Q: The target is a carboxymuconolactone decarboxylase family protein from a Gammaproteobacteria bacterium.

Target sequence: MSWIDATQAPTALEAALAHRPELLARYRAFYGSFWADGLVPRRVLELCRLRVAAIHDCESEWLLRDAEVNLDADEQERLRAGEVEGFTGPERAALALAEQIPYGHHQVTDAQVEVATAAFGEPACVSLLTALAFFDVTCRLRLGLDLPAEPGVLDAPPLSNGALA

Starting minibinder: MTLEERAARFRSDPEFAGYVRQFEQEKAVLLSLQAALAAEIAGGSPGDSPERQERRRAFLARQVAGTRRFLENMLDVMERQQ

This is the structural model for those sequences.
């Protein structure tokens, strides 16, 4: 029995996906890779996830928290309001992309991508953009399925090989 | 300022043409949801239990609120870019 199965209840989204067990397995592998690979700092992913949730007003995504990232109440309030000036330069670069992706790719500028690439490198920037698109998808699914909004732990695996980078 | 008043400032700006198109599409969704909510409040669905009618009303109300917030956030982003 895997440790993941023993310690956390699935999120409402995973419970819905469990009607398709092979789909759920592929979802876990794909979604988990953003968090486990260490290419994008885990804090950056969590900041962006919450900003996308705030943009959608998606409470069922917003109330989940990554087990490893700690955000104080002020940081959470700023993410909810879109007040991103207090975050670091690399964090703001990622948040700028997070604020564009839900409104369509046509508003993502070459300059925004260049700033993010300079901050994270090309492989991490690809992973970040893919994760942002997926955060947008999970919010839309939660809203479309009217999933319940409950506080909980995000089902993201722990950091794997990239922890020392 | 209303959503319309805020958006009006961008309608003649070609740099924001993509945002404006997306805004208009999402505004149409908002208006459709508002109409659906109003219809549900006015008559409901005669074959549904009161509990199901209330759940549908609550769902539509959440969709209206969320869609309005989504549009407000879009305008916030646009205004920060000029």
């Amino acid at each position: 029995m895997s440790w993941i199965d023993a310690t956390q209840a699935p999120t409402a989204l995973e419970a819905a996906l469990a009607h398709r067990p092979e789909l759920l397995a592929r979802y876990r592998a794909f979604y988990g890779s953003f968090w486990a690979d260490g290419l994008v700092p885990r804090r950056v992913l969590e900041l962006c996830r919450l900003r996308v949730a705030a943009i959608h007003d998606c409470e069922s995504e917003w109330l989940l928290r990554d087990a490893e990232v700690n955000l104080d109440a002020d940081e959470q309030e700023r993410l909810r309001a879109g007040e991103v000036e207090g975050f670091t330069g690399p964090e703001r670069a990622a948040l700028a992309l997070a604020e564009q992706i839900p409104y369509g790719h046509h508003q993502v500028t070459d300059a925004q991508v260049e700033v993010a690439t300079a901050a994270f490198g090309e492989p991490a920037c690809v992973s970040l953009l893919t994760a942002l698109a997926f955060f947008d998808v999970t919010c839309r699914l939660r809203l479309g399925l009217d999933l319940p909004a409950e506080p909980g732990v995000l089902d993201a695996p722990p950091l794997s090989n990239g922890a020392l980078a | 300022m209303t959503l319309e008043e805020r958006a009006a400032r961008f309608r003649s700006d070609p740099e924001f043409a993509g945002y404006v198109r997306q805004f208009e599409q999402e505004k149409a969704v908002l208006l459709s949801l508002q109409a659906a909510l109003a219809a549900e409040i006015a008559g409901g669905s005669p074959g549904d239990s009161p509990e199901r009618q209330e759940r549908r009303r609550a769902f539509l109300a959440r969709q209206v609120a969320g869609t309005r917030r989504f549009l407000e956030n879009m305008l916030d982003v646009m205004e920060r870019q000029q």

A: All structures and binding outcomes here come from computational prediction, not measurement.

Q: The first step mutates the binder with Gln22Val and Phe59Arg. Is that beneficial, detrimental or neutral?

A: Beneficial, by prediction, so this becomes the baseline. Phe59, in the binder's third helix, rests against target Asp146. Arginine keeps that contact and adds hydrogen bonds to the backbone of target Leu143 and Gly144, and its positive charge plausibly suits the acidic neighbor. Position 22, in the second helix, only grazes target Tyr103 before and after, while binder Phe70 loses its packing against target Pro102. Arg59 is the likelier contributor, but the mutations are not separated.

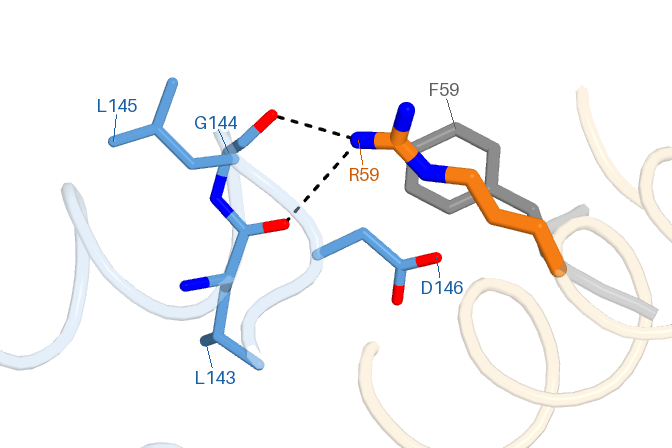
Phe59Arg near target Leu143, Gly144 and Asp146, with the old side chain gray, the new one orange and target residues blue. Throughout, dashed lines are the polar contacts of just the one model drawn; the text goes by what most predictions agree on, which may be fewer bonds.

Q: Is Val22Asn worth synthesizing if I want tighter binding?

A: No, it is predicted to bind worse, so valine stays. Asparagine turns a slight touch on target Tyr103 into a hydrogen bond with its backbone. That bond may not repay the cost of stripping water from the amide, and asparagine is also a poor helix former.

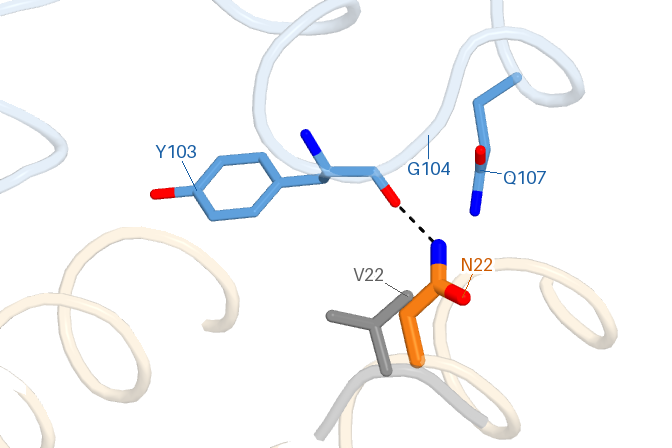
Val22Asn beside target Tyr103, Gly104 and Gln107.

Q: How does a variant with Phe70Asn and Arg80Asn bind compared with the baseline?

A: Far more weakly in the prediction, with no reliable placement on the target, so it is dropped. Both positions lie in the binder's third helix. Phe70 nestles against target Ile55, His56 and Tyr103, while Arg80 forms a salt bridge with target Glu99, despite sitting near positively charged target Arg51. Asparagine offers neither a broad nonpolar face nor a charge, and either loss could be responsible.

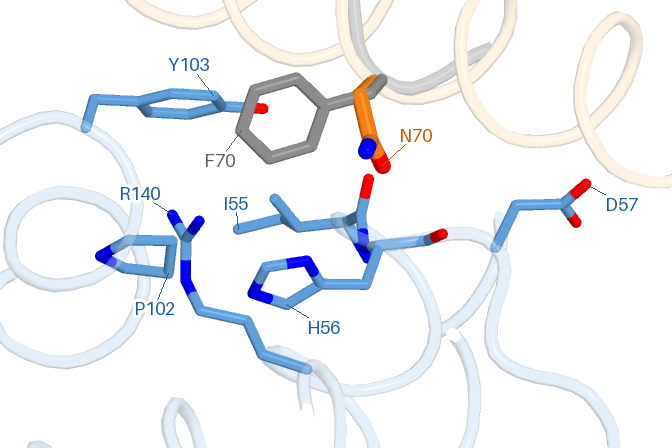
Phe70Asn overlaid on the baseline pose, with target Ile55, His56, Pro102 and Tyr103.

Q: Suppose someone swaps in Arg62Leu. Is that an upgrade?

A: No, it is a large predicted downgrade, and the binding mode becomes uncertain. Arg62, in the binder's third helix, forms a salt bridge with target Asp146, which neutral leucine cannot do. Since nothing else is mutated, this charge pair looks like an anchor of the interface. Arginine stays.

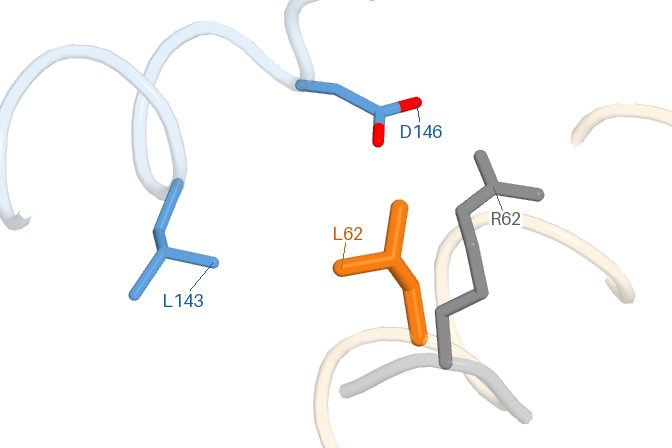
Arg62Leu overlaid on the baseline pose, near target Leu143 and Asp146.

Q: Does Thr67Gln hurt binding?

A: No, it helps predicted binding and joins the baseline. Neither residue at this third-helix position makes lasting contact with the target, so contacts do not explain the gain. Glutamine generally suits a helix better than threonine does, and it may steady this part of the binder.

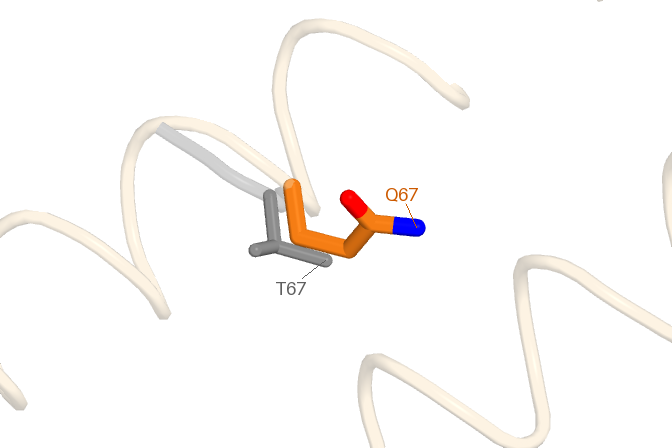
Thr67Gln, with no target residue close enough to draw.

Q: Which label fits Val22Leu together with Phe70Ile: beneficial, detrimental or neutral?

A: Strongly detrimental, according to the prediction, which finds no dependable arrangement for the complex. In the current baseline, binder Val22 leans on target Tyr103, and binder Phe70 fits against target Ile55, His56, Pro102 and Tyr103. Isoleucine is nonpolar but lacks the flat ring, so shape may matter here, although Leu22 could share the blame. Neither mutation is kept.

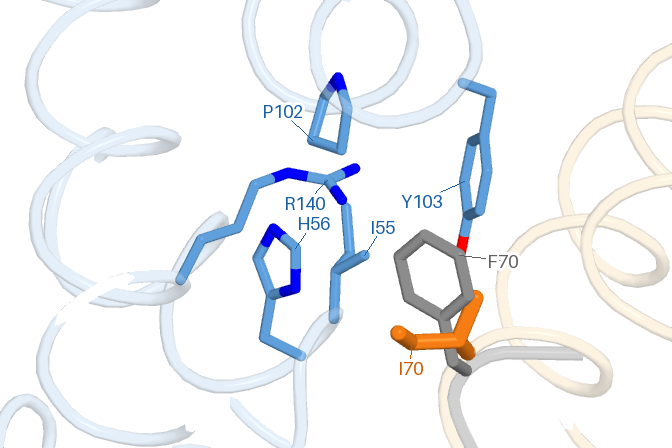
Phe70Ile overlaid on the baseline pose, among target Ile55, His56, Pro102 and Tyr103.

Q: Would Val22Ile with Ala65Asn be worth making for tighter binding?

A: Probably not, as predicted binding looks unchanged. Binder position 22 shifts its packing from target Tyr103 to His106. In the third helix, Ala65 only brushes target Asp57, whereas asparagine hydrogen bonds to it. The changes may each matter little or may cancel, and the baseline stands.

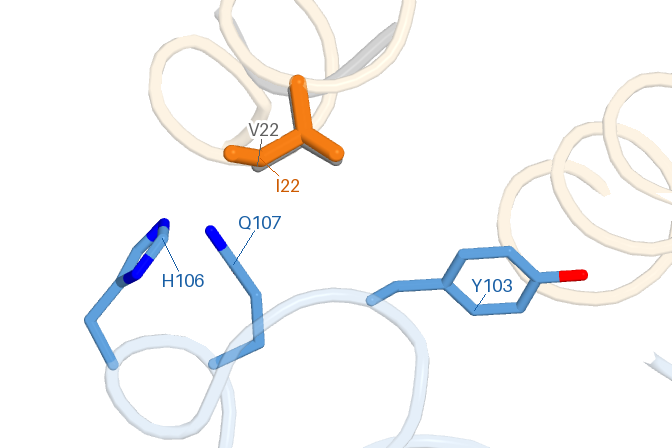
Val22Ile near target Tyr103, His106 and Gln107.

Q: How does the Gly18Thr variant compare with the baseline?

A: It is expected to bind about as well, and is not adopted. Gly18, in the binder's second helix, has only glancing contact with target His106 and Gln107. Threonine settles against Gln107, while binder Arg59 loses its hydrogen bond to the backbone of target Leu143. There seems to be room for a side chain, but no net reward.

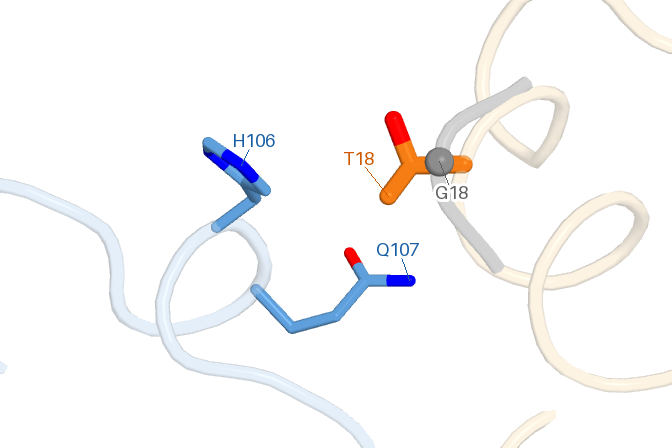
Gly18Thr beside target His106 and Gln107.

Q: Would swapping in Gly18Pro be an upgrade?

A: No, the prediction makes it more of a wash, so glycine remains. Proline lies against target His106, and its backbone hydrogen bonds to target Gln107. That both flexible glycine and rigid proline fit suggests a forgiving position.

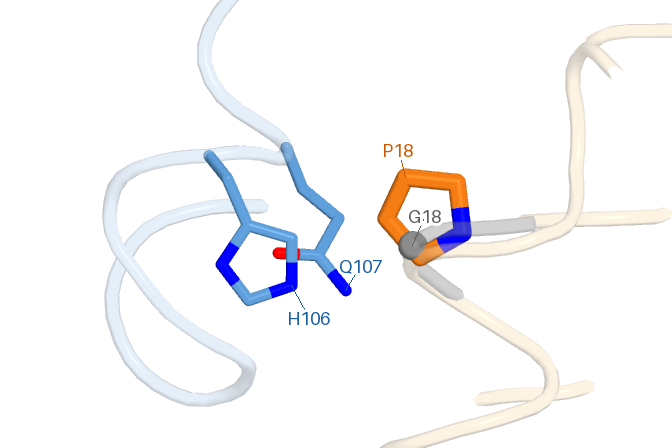
Gly18Pro beside target His106 and Gln107.

Q: Does Phe70Tyr harm binding?

A: Yes, it weakens predicted binding and is set aside. Tyrosine keeps the packing on target Ile55, His56 and Tyr103, along with the backbone hydrogen bond to Tyr103. At target Pro102, however, packing gives way to a hydrogen bond with the proline's backbone. The added hydroxyl may crowd this spot or be costly to bury, so the plain ring appears to fit better.

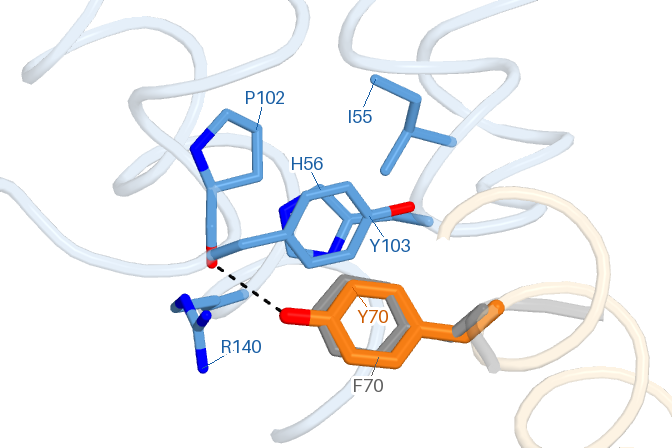
Phe70Tyr among target Ile55, His56, Pro102 and Tyr103.

Q: Is Arg59Gly with Gln81Lys beneficial, detrimental or neutral?

A: Highly detrimental as modelled, with no convincing bound structure, so both are discarded. Glycine removes the side chain that reaches target Leu143, Gly144 and Asp146, and it may loosen the helix too. Gln81, at the end of the binder's third helix, only skims target Gln100 and Gln112. Losing Arg59 is the more obvious suspect, though the lysine's effect is not isolated.

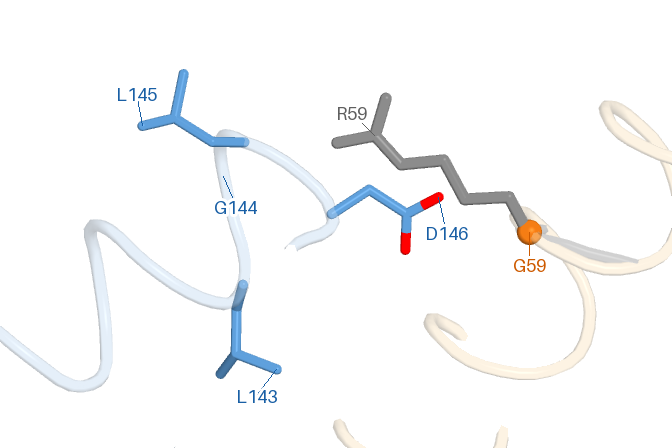
Arg59Gly overlaid on the baseline pose, near target Leu143, Gly144 and Asp146.

Q: Is a variant with Arg59Lys and Ala65Met worth synthesizing for a tighter grip?

A: No, it is expected to bind worse, and the baseline holds. Lysine keeps the positive charge and the contact with target Asp146, but loses the hydrogen bonds to the backbone of target Leu143 and Gly144. Methionine, like alanine, hardly meets target Asp57. This suggests that arginine's broad, hydrogen-bonding tip matters beyond its charge, although methionine may contribute to the decline.

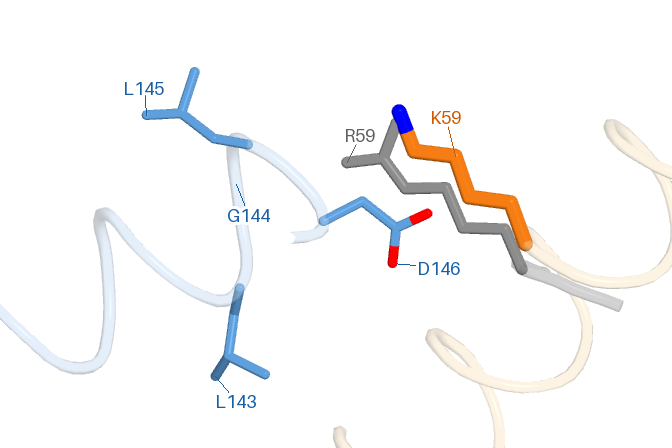
Arg59Lys near target Leu143, Gly144 and Asp146.

Q: How does Arg62Glu combined with Phe70Tyr bind relative to the baseline?

A: Much more weakly, by prediction, and without a trustworthy binding mode, so neither is retained. Glutamate replaces the salt bridge partner of target Asp146 with a like charge. Tyr70 alone is unfavorable but still leaves a defined complex, so the further decline points to position 62, in keeping with Arg62Leu.

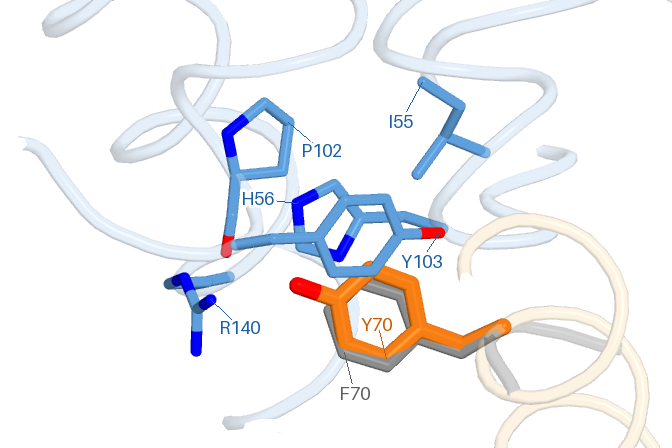
Phe70Tyr in the double mutant, overlaid on the baseline pose with target Ile55, His56, Pro102 and Tyr103.

Q: Suppose Gly18Ser and Val77Ile go in together. Is that an upgrade?

A: Yes, a predicted upgrade, and both enter the baseline. Val77, in the binder's third helix, sits against target Glu99. The larger isoleucine keeps that contact and also reaches target Tyr103, plausibly extending the nonpolar packing around its ring. Ser18 gains a backbone hydrogen bond to target Gln107, while binder Arg59 gives up its bond to target Leu143. This step cannot divide the credit.

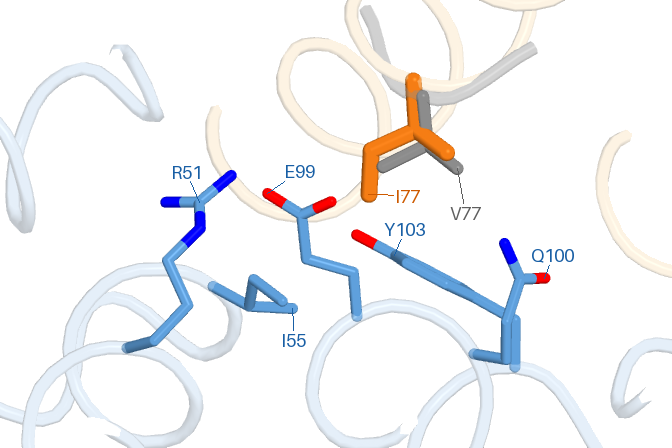
Val77Ile near target Glu99, Gln100 and Tyr103.

Q: Does Ser18Gly with Lys27Tyr hurt binding?

A: No, computed binding is essentially unchanged, and the baseline stays. The backbone hydrogen bond from binder position 18 switches from target Gln107 to His106. Position 27, also in the second helix, has no persistent target contact with either residue. Serine thus looks dispensable, which points toward Ile77 for the previous gain, unless Tyr27 masks a loss.

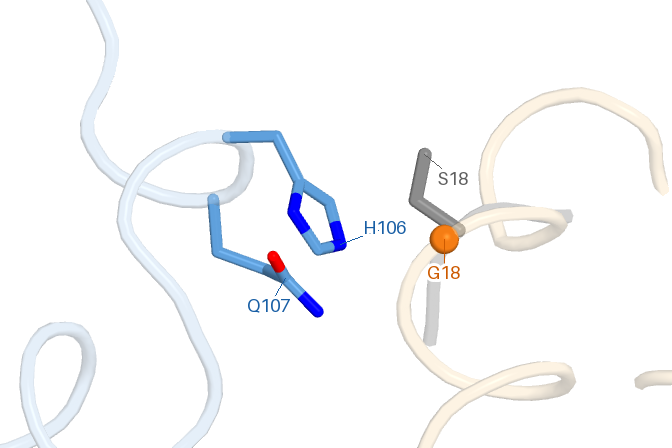
Ser18Gly beside target His106 and Gln107.

Q: Which label suits Gln25Arg with Ser32Ala: beneficial, detrimental or neutral?

A: Neutral in the prediction, so neither is carried forward. These second-helix binder positions make no stable contact with the target before or after. Binder Arg59 regains its hydrogen bond to target Leu143 without a net benefit, suggesting that this particular bond is minor.

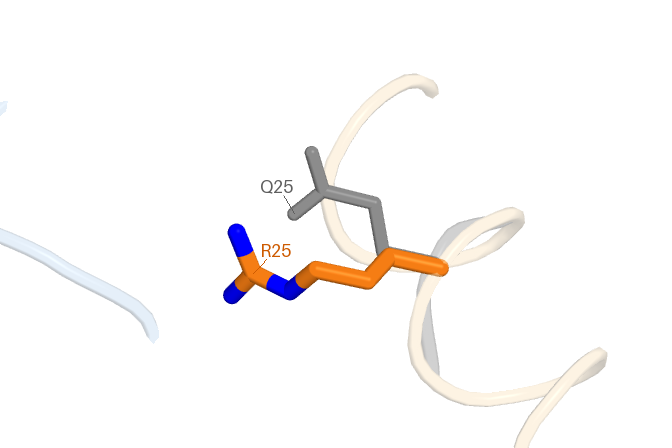
Gln25Arg, with no target residue near enough to draw.

Q: Which design is best overall?

A: The one carrying Gly18Ser, Gln22Val, Phe59Arg, Thr67Gln and Val77Ile. It is predicted to bind far better than the starting design, with a confidently modelled interface.

Final sequence: MTLEERAARFRSDPEFASYVRVFEQEKAVLLSLQAALAAEIAGGSPGDSPERQERRRARLARQVAGQRRFLENMLDIMERQQ

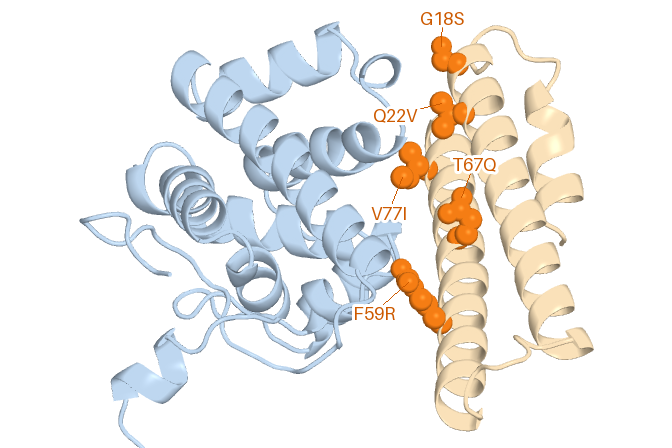
The final complex, with the target pale blue, the binder pale orange and side chains that differ from the start as orange spheres.

Q: What does this target want from a binder?

A: The predictions favor an interface carried mainly by the binder's third helix. At one end, they favor arginine at 62 to pair with target Asp146, and arginine at 59 to reach the backbone of target Gly144. In the middle, they favor phenylalanine at 70, against target Ile55, His56, Pro102 and Tyr103. Further along, isoleucine at 77 appears to extend the packing on Tyr103, and binder Arg80 pairs with target Glu99. Glutamine is preferred to threonine at 67, perhaps for the helix's sake.

Other binder contacts persist without being tested: Tyr19 with target Gln100 and Gln107, Arg69 with target Asp57, Asn73 with the backbone of target Ala54 and Ile55, and Met74 with target Tyr103. Binder position 18 accepts several small residues, and 22 seems to suit valine or isoleucine.

The predictions argue against removing or reversing the charge at 62, adding a hydroxyl at 70 or placing asparagine at 22. Less directly, they disfavor replacing Arg59 or giving up the ring at 70. An extra hydrogen bond is not enough by itself, since several variants gain one with no improvement in predicted binding.